A tyrosine lies amid the strands of our target, a DUF11 domain-containing protein from Leucothrix, with a proline and a second tyrosine nearby. Against this surface we set a 69-residue minibinder.

The target's sequence is: MQAYLVKTNAQGKEYRQPAKQTEPGQVLEYSLTYTNETKKTLSGLVVSGPIPANTKYIGRSAKTAVPSDFLVSIDGGASFEREPVRRQQKMADGQMKTVIIPAEKYTNVRWKVKQPIAALGRQLYTYRVAVK

The starting binder is: EVSSSLTLEVRDGRAQATLFQEIPSRDGTLPIVAVFVVSVDLDGDDDDDAAALARLRAKVSGVPDRRSR

Backbone model:
């Protein structure tokens, strides 16, 4: 796993630098590379990453080429569900309304990988957070 | 400085790696603390927790591997 600062050059193209320290307003990309270092296939891979408390998840930033179920948590990893996260909310006038929980409320992301990983197979999972 | 550690364990028929990372803040605010969890099923051929956990090895730049295998 590597944390990168995400930056933009003069042409508007993104590039990354290893994150050695952070400051408010920066975008971090977490990059997890998993390599099956055995001679056997592995199954049931689950990859979970946090949204650190002094950061917020950047919506729709999670990325992998690996066939997987993408899940999020809003309760510190106690439960996980697919997007969009829907909840009932009592409004000031007493009426109940279904709301979509914004990505800024996410506490964790998770990939549940659908297929076994071949021997020496290499996988990449990334997501981004903004430093508060 | 970035600090990090790796913990490997067997839990509920699964091998699990827990990666801790801390990135300091430049302006003196609280550091960014991240705890990553990667897990896989045990296939029943492993009789050594250390060998099973070696299969979970995630590449983490700048994180020491506390396993001596």
């Amino acid at each position: 796993m590597q944390a990168y600062l995400v930056k933009t050059n003069a042409q508007g193209k993104e590039y990354r630098q290893p994150a050695k320290q952070t400051e408010p307003g920066q975008v971090l990309e977490y990059s997890l590379t998993y390599t099956n270092e055995t001679k056997k296939t592995l199954s049931g891979l689950v990859v979970s990453g946090p949204i650190p408390a002094n950061t917020k998840y950047i919506g729709r930033s999670a990325k992998t080429a690996v066939p997987s179920d993408f899940l999020v948590s809003i309760d510190g990893g106690a439960s996980f569900e697919r997007e969009p996260v829907r909840r009932q909310q009592k409004m000031a006038d007493g009426q109940m309304k279904t709301v979509i929980i914004p990505a800024e409320k996410y506490t964790n992301v998770r990939w549940k990988v659908k297929q076994p990983i071949a021997a020496l197979g290499r996988q990449l999972y990334t997501y981004r957070v903004a430093v508060k | 400085e970035v600090s990090s550690s790796l913990t490997l364990e067997v839990r509920d028929g699964r091998a699990q790696a827990t990666l801790f990372q801390e990135i300091p803040s430049r302006d003196g605010t609280l550091p960014i603390v991240a705890v990553f969890v990667v897990s896989v099923d045990l296939d029943g051929d492993d009789d050594d927790d250390a060998a099973a956990l070696a299969r979970l090895r995630a590449k983490v730049s700048g994180v020491p591997d506390r396993r001596s295998r």

That tyrosine is the target's Y30. At the outset, the binder's third strand lays A34 and F36 against it and pairs backbones with the target's V46 and S48. Every structure and binding effect here is a model prediction, and experiments might disagree. In each round, we mutate the binder and compare it with the current lead.

## Round 1: Two strands

We begin with I23->K, R57->M and S61->I. On the second strand, I23 rests against the target's Q21 and T22. On the fourth, R57 has no lasting contact and S61 touches the target's Q2.

Once these are introduced, the predicted interaction weakens sharply. The model cannot place the binder reliably, so we have no new contacts to read. Lysine may bring charge where a nonpolar side chain belongs, but we can't separate the three mutations.

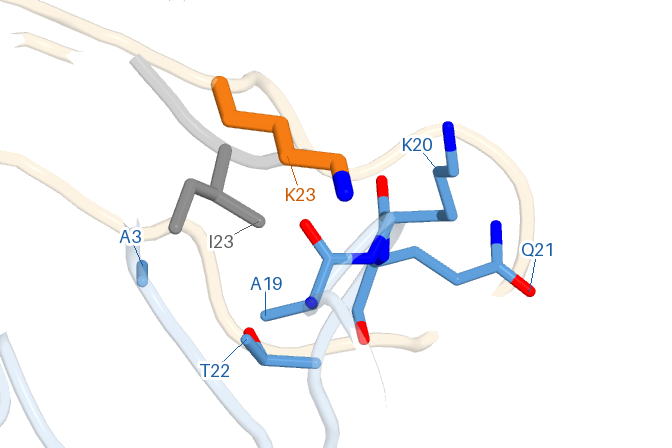
I23->K near the target's Q21 and T22, with the old side chain gray, the new one orange and target residues blue. Throughout, dashed lines are the polar contacts of just the one model drawn; a bond that most other predictions lack is treated as absent in the text.

## Round 2: Positions 27 and 36

Next come D27->E, in a loop without steady target contact, and F36->D. F36 nestles among the target's M1, Y30, G49, P50 and Y127.

For this variant, we'd expect far weaker binding than the current lead's. Again, no trustworthy pose emerges. The natural suspect is aspartate, which would put a charge in a largely nonpolar pocket, though it isn't tested alone.

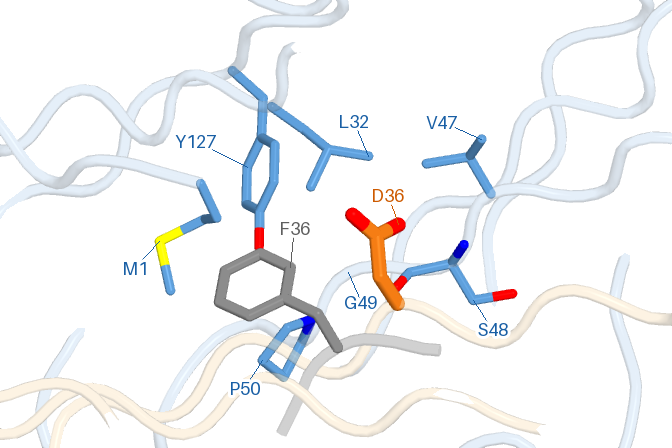
F36->D among the target's M1, G49, P50 and Y127.

## Round 3: A loop serine

Now take S25->R by itself. This loop serine only grazes the target's T22.

In this model, the mutation appears to leave the binder better at binding, and we keep it. R25 hydrogen-bonds to the backbone of the target's last residue, K132. Arginine's reach probably helps, although a few contacts elsewhere disappear, including a salt bridge to the target's K40.

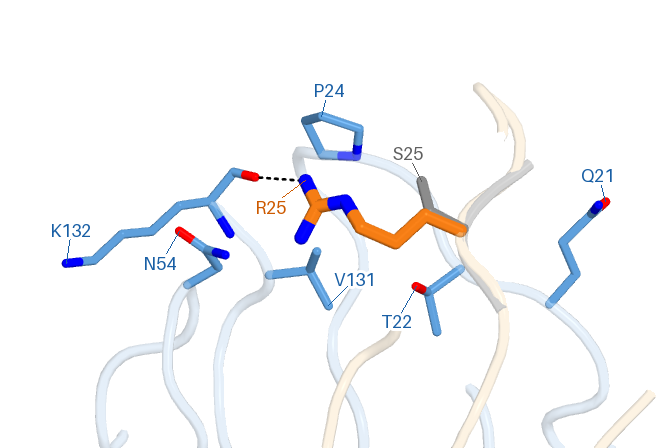
S25->R with the target's T22, N54 and K132.

## Round 4: A strand glycine

G62->V adds a side chain on the fourth strand, where glycine holds no steady contact with the target.

With valine in place, the modelled interaction strengthens, giving us a new lead. The pose shifts, and V62 meets the target's Q26. Valine favors strand geometry much more than glycine does, so it plausibly steadies this segment while adding packing surface.

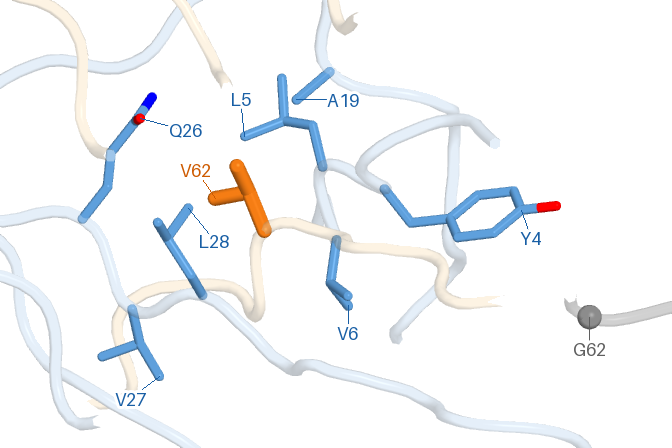
G62->V near the target's Y4, Q26 and L28.

## Round 5: Three charged residues

We try E1->D, R14->E and R55->E. E1 brushes the target's Q2 and K20, and R14 hydrogen-bonds to the backbone of its G44. R55, in a loop, pairs backbones with the target's T35 and forms a salt bridge with its E37.

We'd expect this variant to bind much more weakly than the current lead. The pose moves, and D1 and E14 have no stable partners. E55 touches the target's T38 and hydrogen-bonds to its E37 backbone, but the salt bridge is gone. Either charge reversal could be responsible.

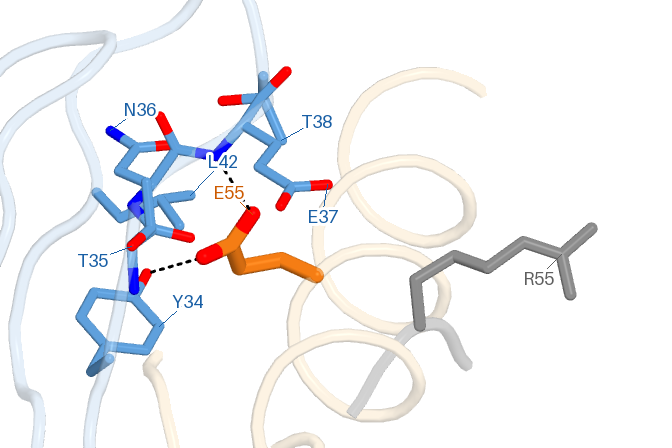
R55->E beside the target's T35, E37 and T38.

## Round 6: Positions 21, 56 and 64

Consider Q21->V, L56->Q and P64->I. Q21, on the second strand, just reaches the target's Y30. On the fourth, L56 lies against the target's L32 and Y34, while P64 has no regular partner.

In the model, the trio appears to improve binding, and all three carry forward. The pose shifts again. V21 contacts the target's M1, and Q56 stays against its Y34. I64 pairs with the backbone of the target's Y4 and V6 and packs against its L5, Q26 and L28. Replacing proline frees a backbone NH for strand pairing, an attractive explanation, though the credit belongs to the group.

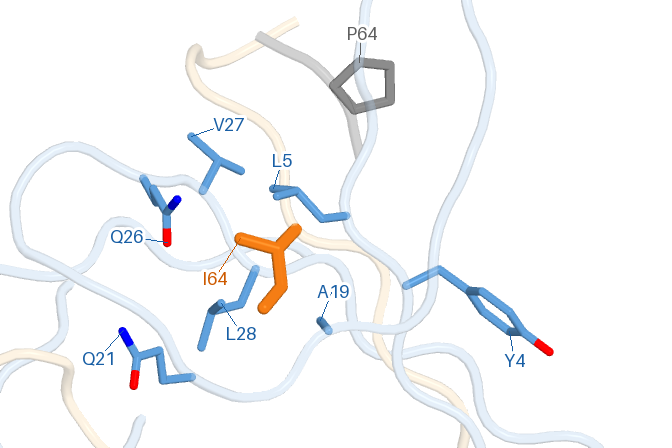
P64->I among the target's Y4, L5, Q26 and L28.

## Round 7: Along the paired strands

Here we combine D41->P, S61->R and D65->S, all at positions that pair with target backbone. D41 bonds to the target's S43. S61 bonds to its S31 and touches its Q2. D65 bonds to its V27, touches its V6 and sits near its negatively charged E14.

Once these go in, the predicted interaction weakens. P41 trades its backbone bond for contact with the target's G44, while R61 and S65 keep theirs. R61 also lands near the target's R16, where repulsion may contribute.

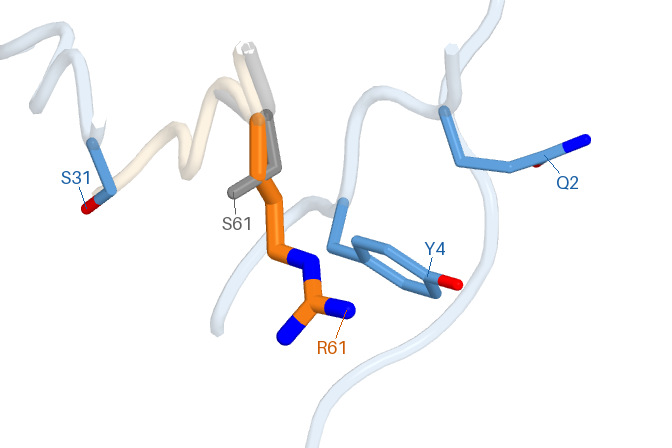
S61->R near the target's Q2, Y4 and S31.

## Round 8: Inside the helix

A52->P changes a helix residue that makes only glancing contact with the target's T38.

Our expectation for this variant is weaker binding than the current lead's. P52 makes no steady contact, and the binder's distant V2 and S4 lose some packing. Proline may distort the helix, but the contacts don't establish that.

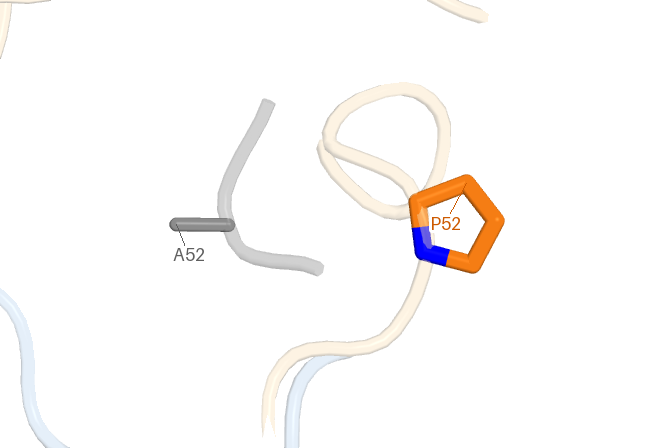
A close-up of A52->P, with no target residue near enough to draw.

## Round 9: Position 65 alone

Now we isolate D65->S. Recall that this aspartate touches the target's V6 and bonds to its V27, close to the like charge of its E14.

In this model, serine appears to make the binder worse at binding. The backbone bond survives, but packing against the target's V6 goes. Since that packing persisted with serine in round 7, the explanation is uncertain. Removing an apparent repulsion is evidently not enough.

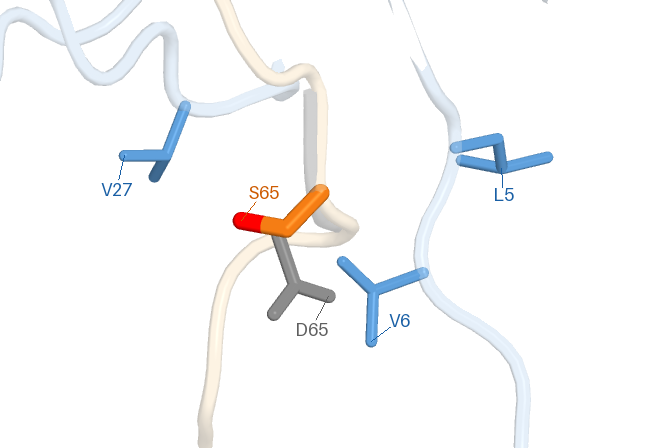
D65->S beside the target's L5, V6 and V27.

## Round 10: One hydroxyl

F36->Y adds a hydroxyl to the ring that now sits among the target's Y30, L32, G49, P50 and Y127.

With tyrosine introduced, the computed interaction weakens. Y36 hydrogen-bonds to the backbone of the target's Y30 and Y125 and touches its V47, but leaves its G49 and P50. The binder's A34, V38 and V62 each lose a contact too. Taken with round 2, this suggests a pocket that prefers a purely nonpolar ring.

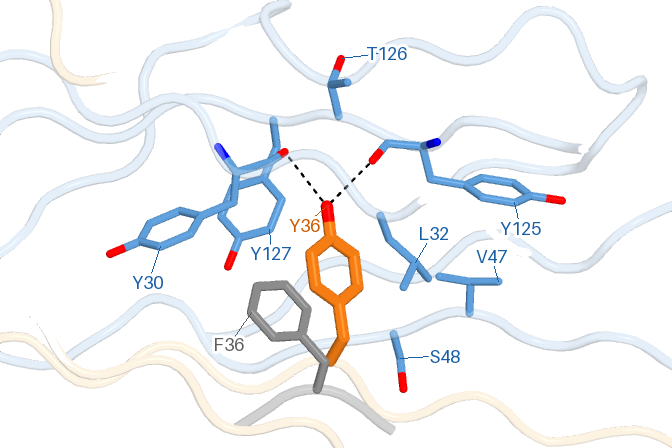
F36->Y among the target's Y30, L32, Y125 and Y127.

## Round 11: Near both ends

We turn to S4->A, S61->Q and R69->K. S4 touches the target's M1, and S61 still meets its Q2 and S31. The terminal R69 forms a salt bridge with the target's E14 and leans on its R128, despite their shared charge.

We'd expect weaker binding than the current lead's. A4 keeps its contact, Q61 retains only the backbone bond, and K69 has no steady partner. The lost packing and salt bridge are both plausible causes.

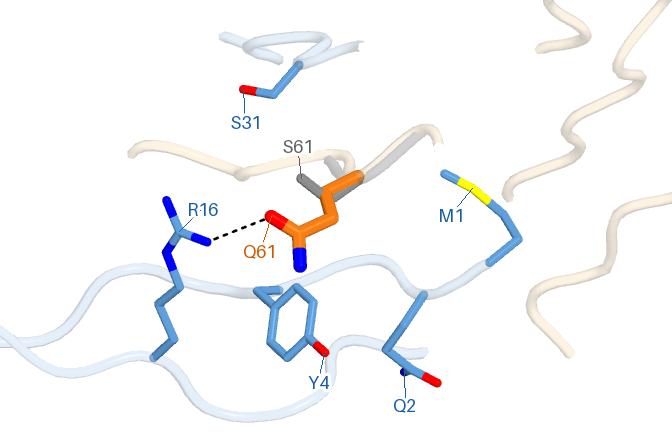
S61->Q near the target's Q2, R16 and S31.

## Round 12: Two strands and the helix

Next are L8->R, I23->L and A51->E. Neither L8, on the first strand, nor A51, in the helix, holds on to the target. I23 lies against the target's Q21, T22 and L28.

The model suggests these leave the binder better at binding, and this becomes the current lead. R8 remains unengaged, and L23 keeps only the target's T22. E51 reaches the target's T38 and hydrogen-bonds to the backbone of its K39. That foothold on a lysine-bearing loop may explain the gain, though no variant tests it separately.

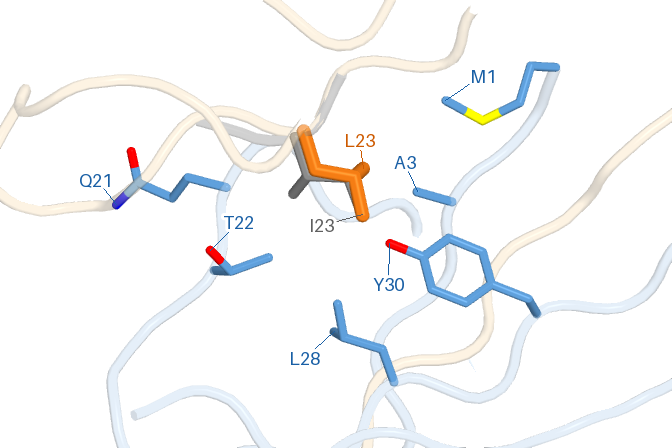
I23->L near the target's Q21, T22 and L28.

## Round 13: Between two leucines

V40->D alters a third-strand valine that packs against the target's L42 and L45.

Once aspartate is introduced, the predicted interaction weakens drastically, and the model finds no dependable pose. Pressing a carboxylate against two leucines likely costs it water without supplying a polar partner.

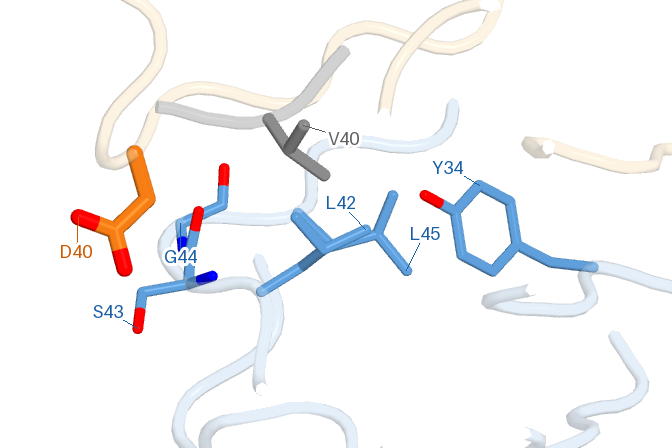
V40->D beside the target's L42 and L45.

## Round 14: Two neighbors

We pair R55->I with Q56->M. R55 now lies against the target's E37 and T38, pairing backbones with the former. Q56 both touches and hydrogen-bonds to the target's Y34.

For this pair, we'd expect binding far below the current lead's. I55 contacts the target's T38 and L42 but loses the backbone bond, and M56 hardly reaches its Y34. The binder's D48 also loses a salt bridge to the target's K40. This stretch seems to depend on polar contacts, although leucine served at 56 in earlier leads.

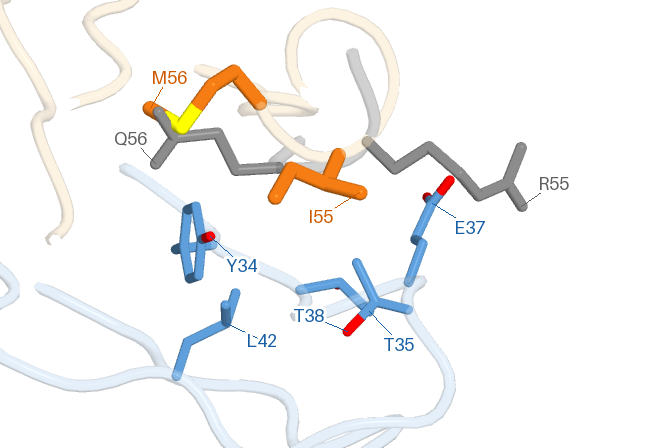
R55->I and Q56->M near the target's Y34, E37, T38 and L42.

## Round 15: Positions 41 and 58

D41->P returns, this time with A58->M. D41 pairs backbones with the target's S43, while A58, on the fourth strand, skims its T33.

In this model, the pair appears to improve binding, so both stay. P41 again gives up the backbone bond and rests on the target's G44, and M58 reaches its L32. Methionine's long nonpolar side chain may fill space that alanine leaves open. Proline has now appeared in both a loss and a gain, so its own contribution is unresolved.

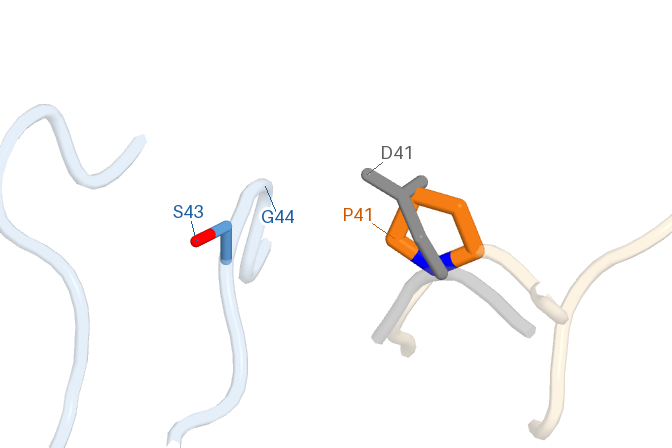
D41->P beside the target's S43 and G44.

## Round 16: The first strand

S3->N replaces a serine that makes only faint contact with the target's M1.

With asparagine introduced, the modelled interaction weakens. N3 has no steady partner, and packing elsewhere rearranges, with both gains and losses. The contacts offer no clear explanation.

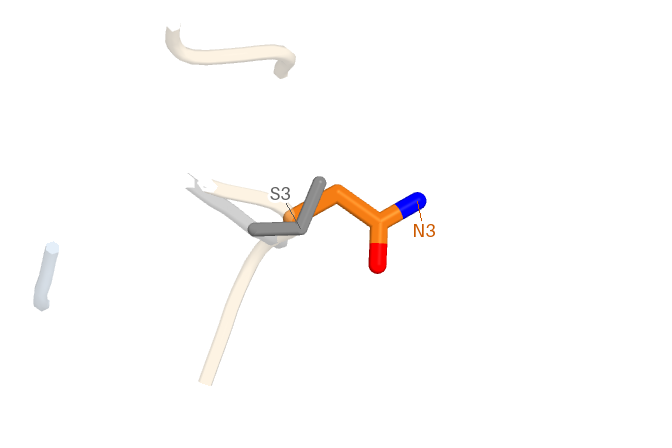
A close-up of S3->N, with no target residue close enough to show.

## What this target wants

The best design is round 15's, predicted to bind far better than the start, with a confidently modelled interface. It carries L8->R, Q21->V, I23->L, S25->R, D41->P, A51->E, L56->Q, A58->M, G62->V and P64->I.

Its sequence is: EVSSSLTREVRDGRAQATLFVELPRRDGTLPIVAVFVVSVPLDGDDDDDAEALARQRMKVSVVIDRRSR

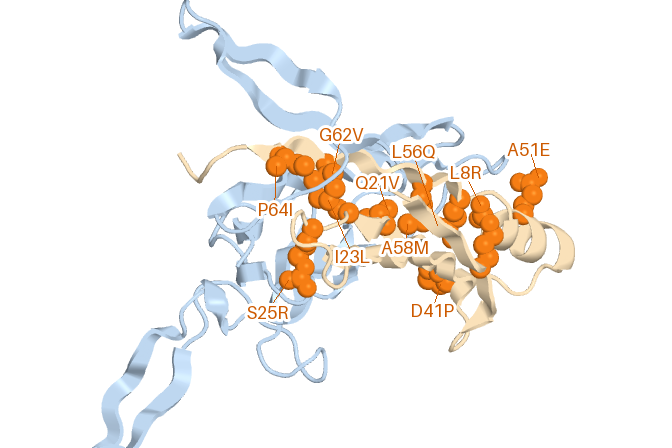
The final complex, with the target pale blue, the binder pale orange and side chains that differ from the start as orange spheres.

The predictions favor a binder whose third and fourth strands pair with the target's backbone and cover its nonpolar surface. At binder position 36, they favor phenylalanine against the target's Y30, L32 and Y127, and at 40, a nonpolar residue against its L42 and L45. Valine suits 62, and the gains from grouped mutations are consistent with nonpolar side chains at 21, 23, 58 and 64.

Around that core, the model prefers arginine at binder position 25. With less certainty, it favors keeping the binder's R14, E51, R55 and Q56 for hydrogen bonds to the target's G44, K39, E37 and Y34, respectively.

The predictions argue against charge at 36 or 40, a hydroxyl on the ring at 36, and proline in the helix at 52. Serine at 65 and asparagine at 3 also fare worse, and S61 is best left alone, since every group that replaces it loses ground.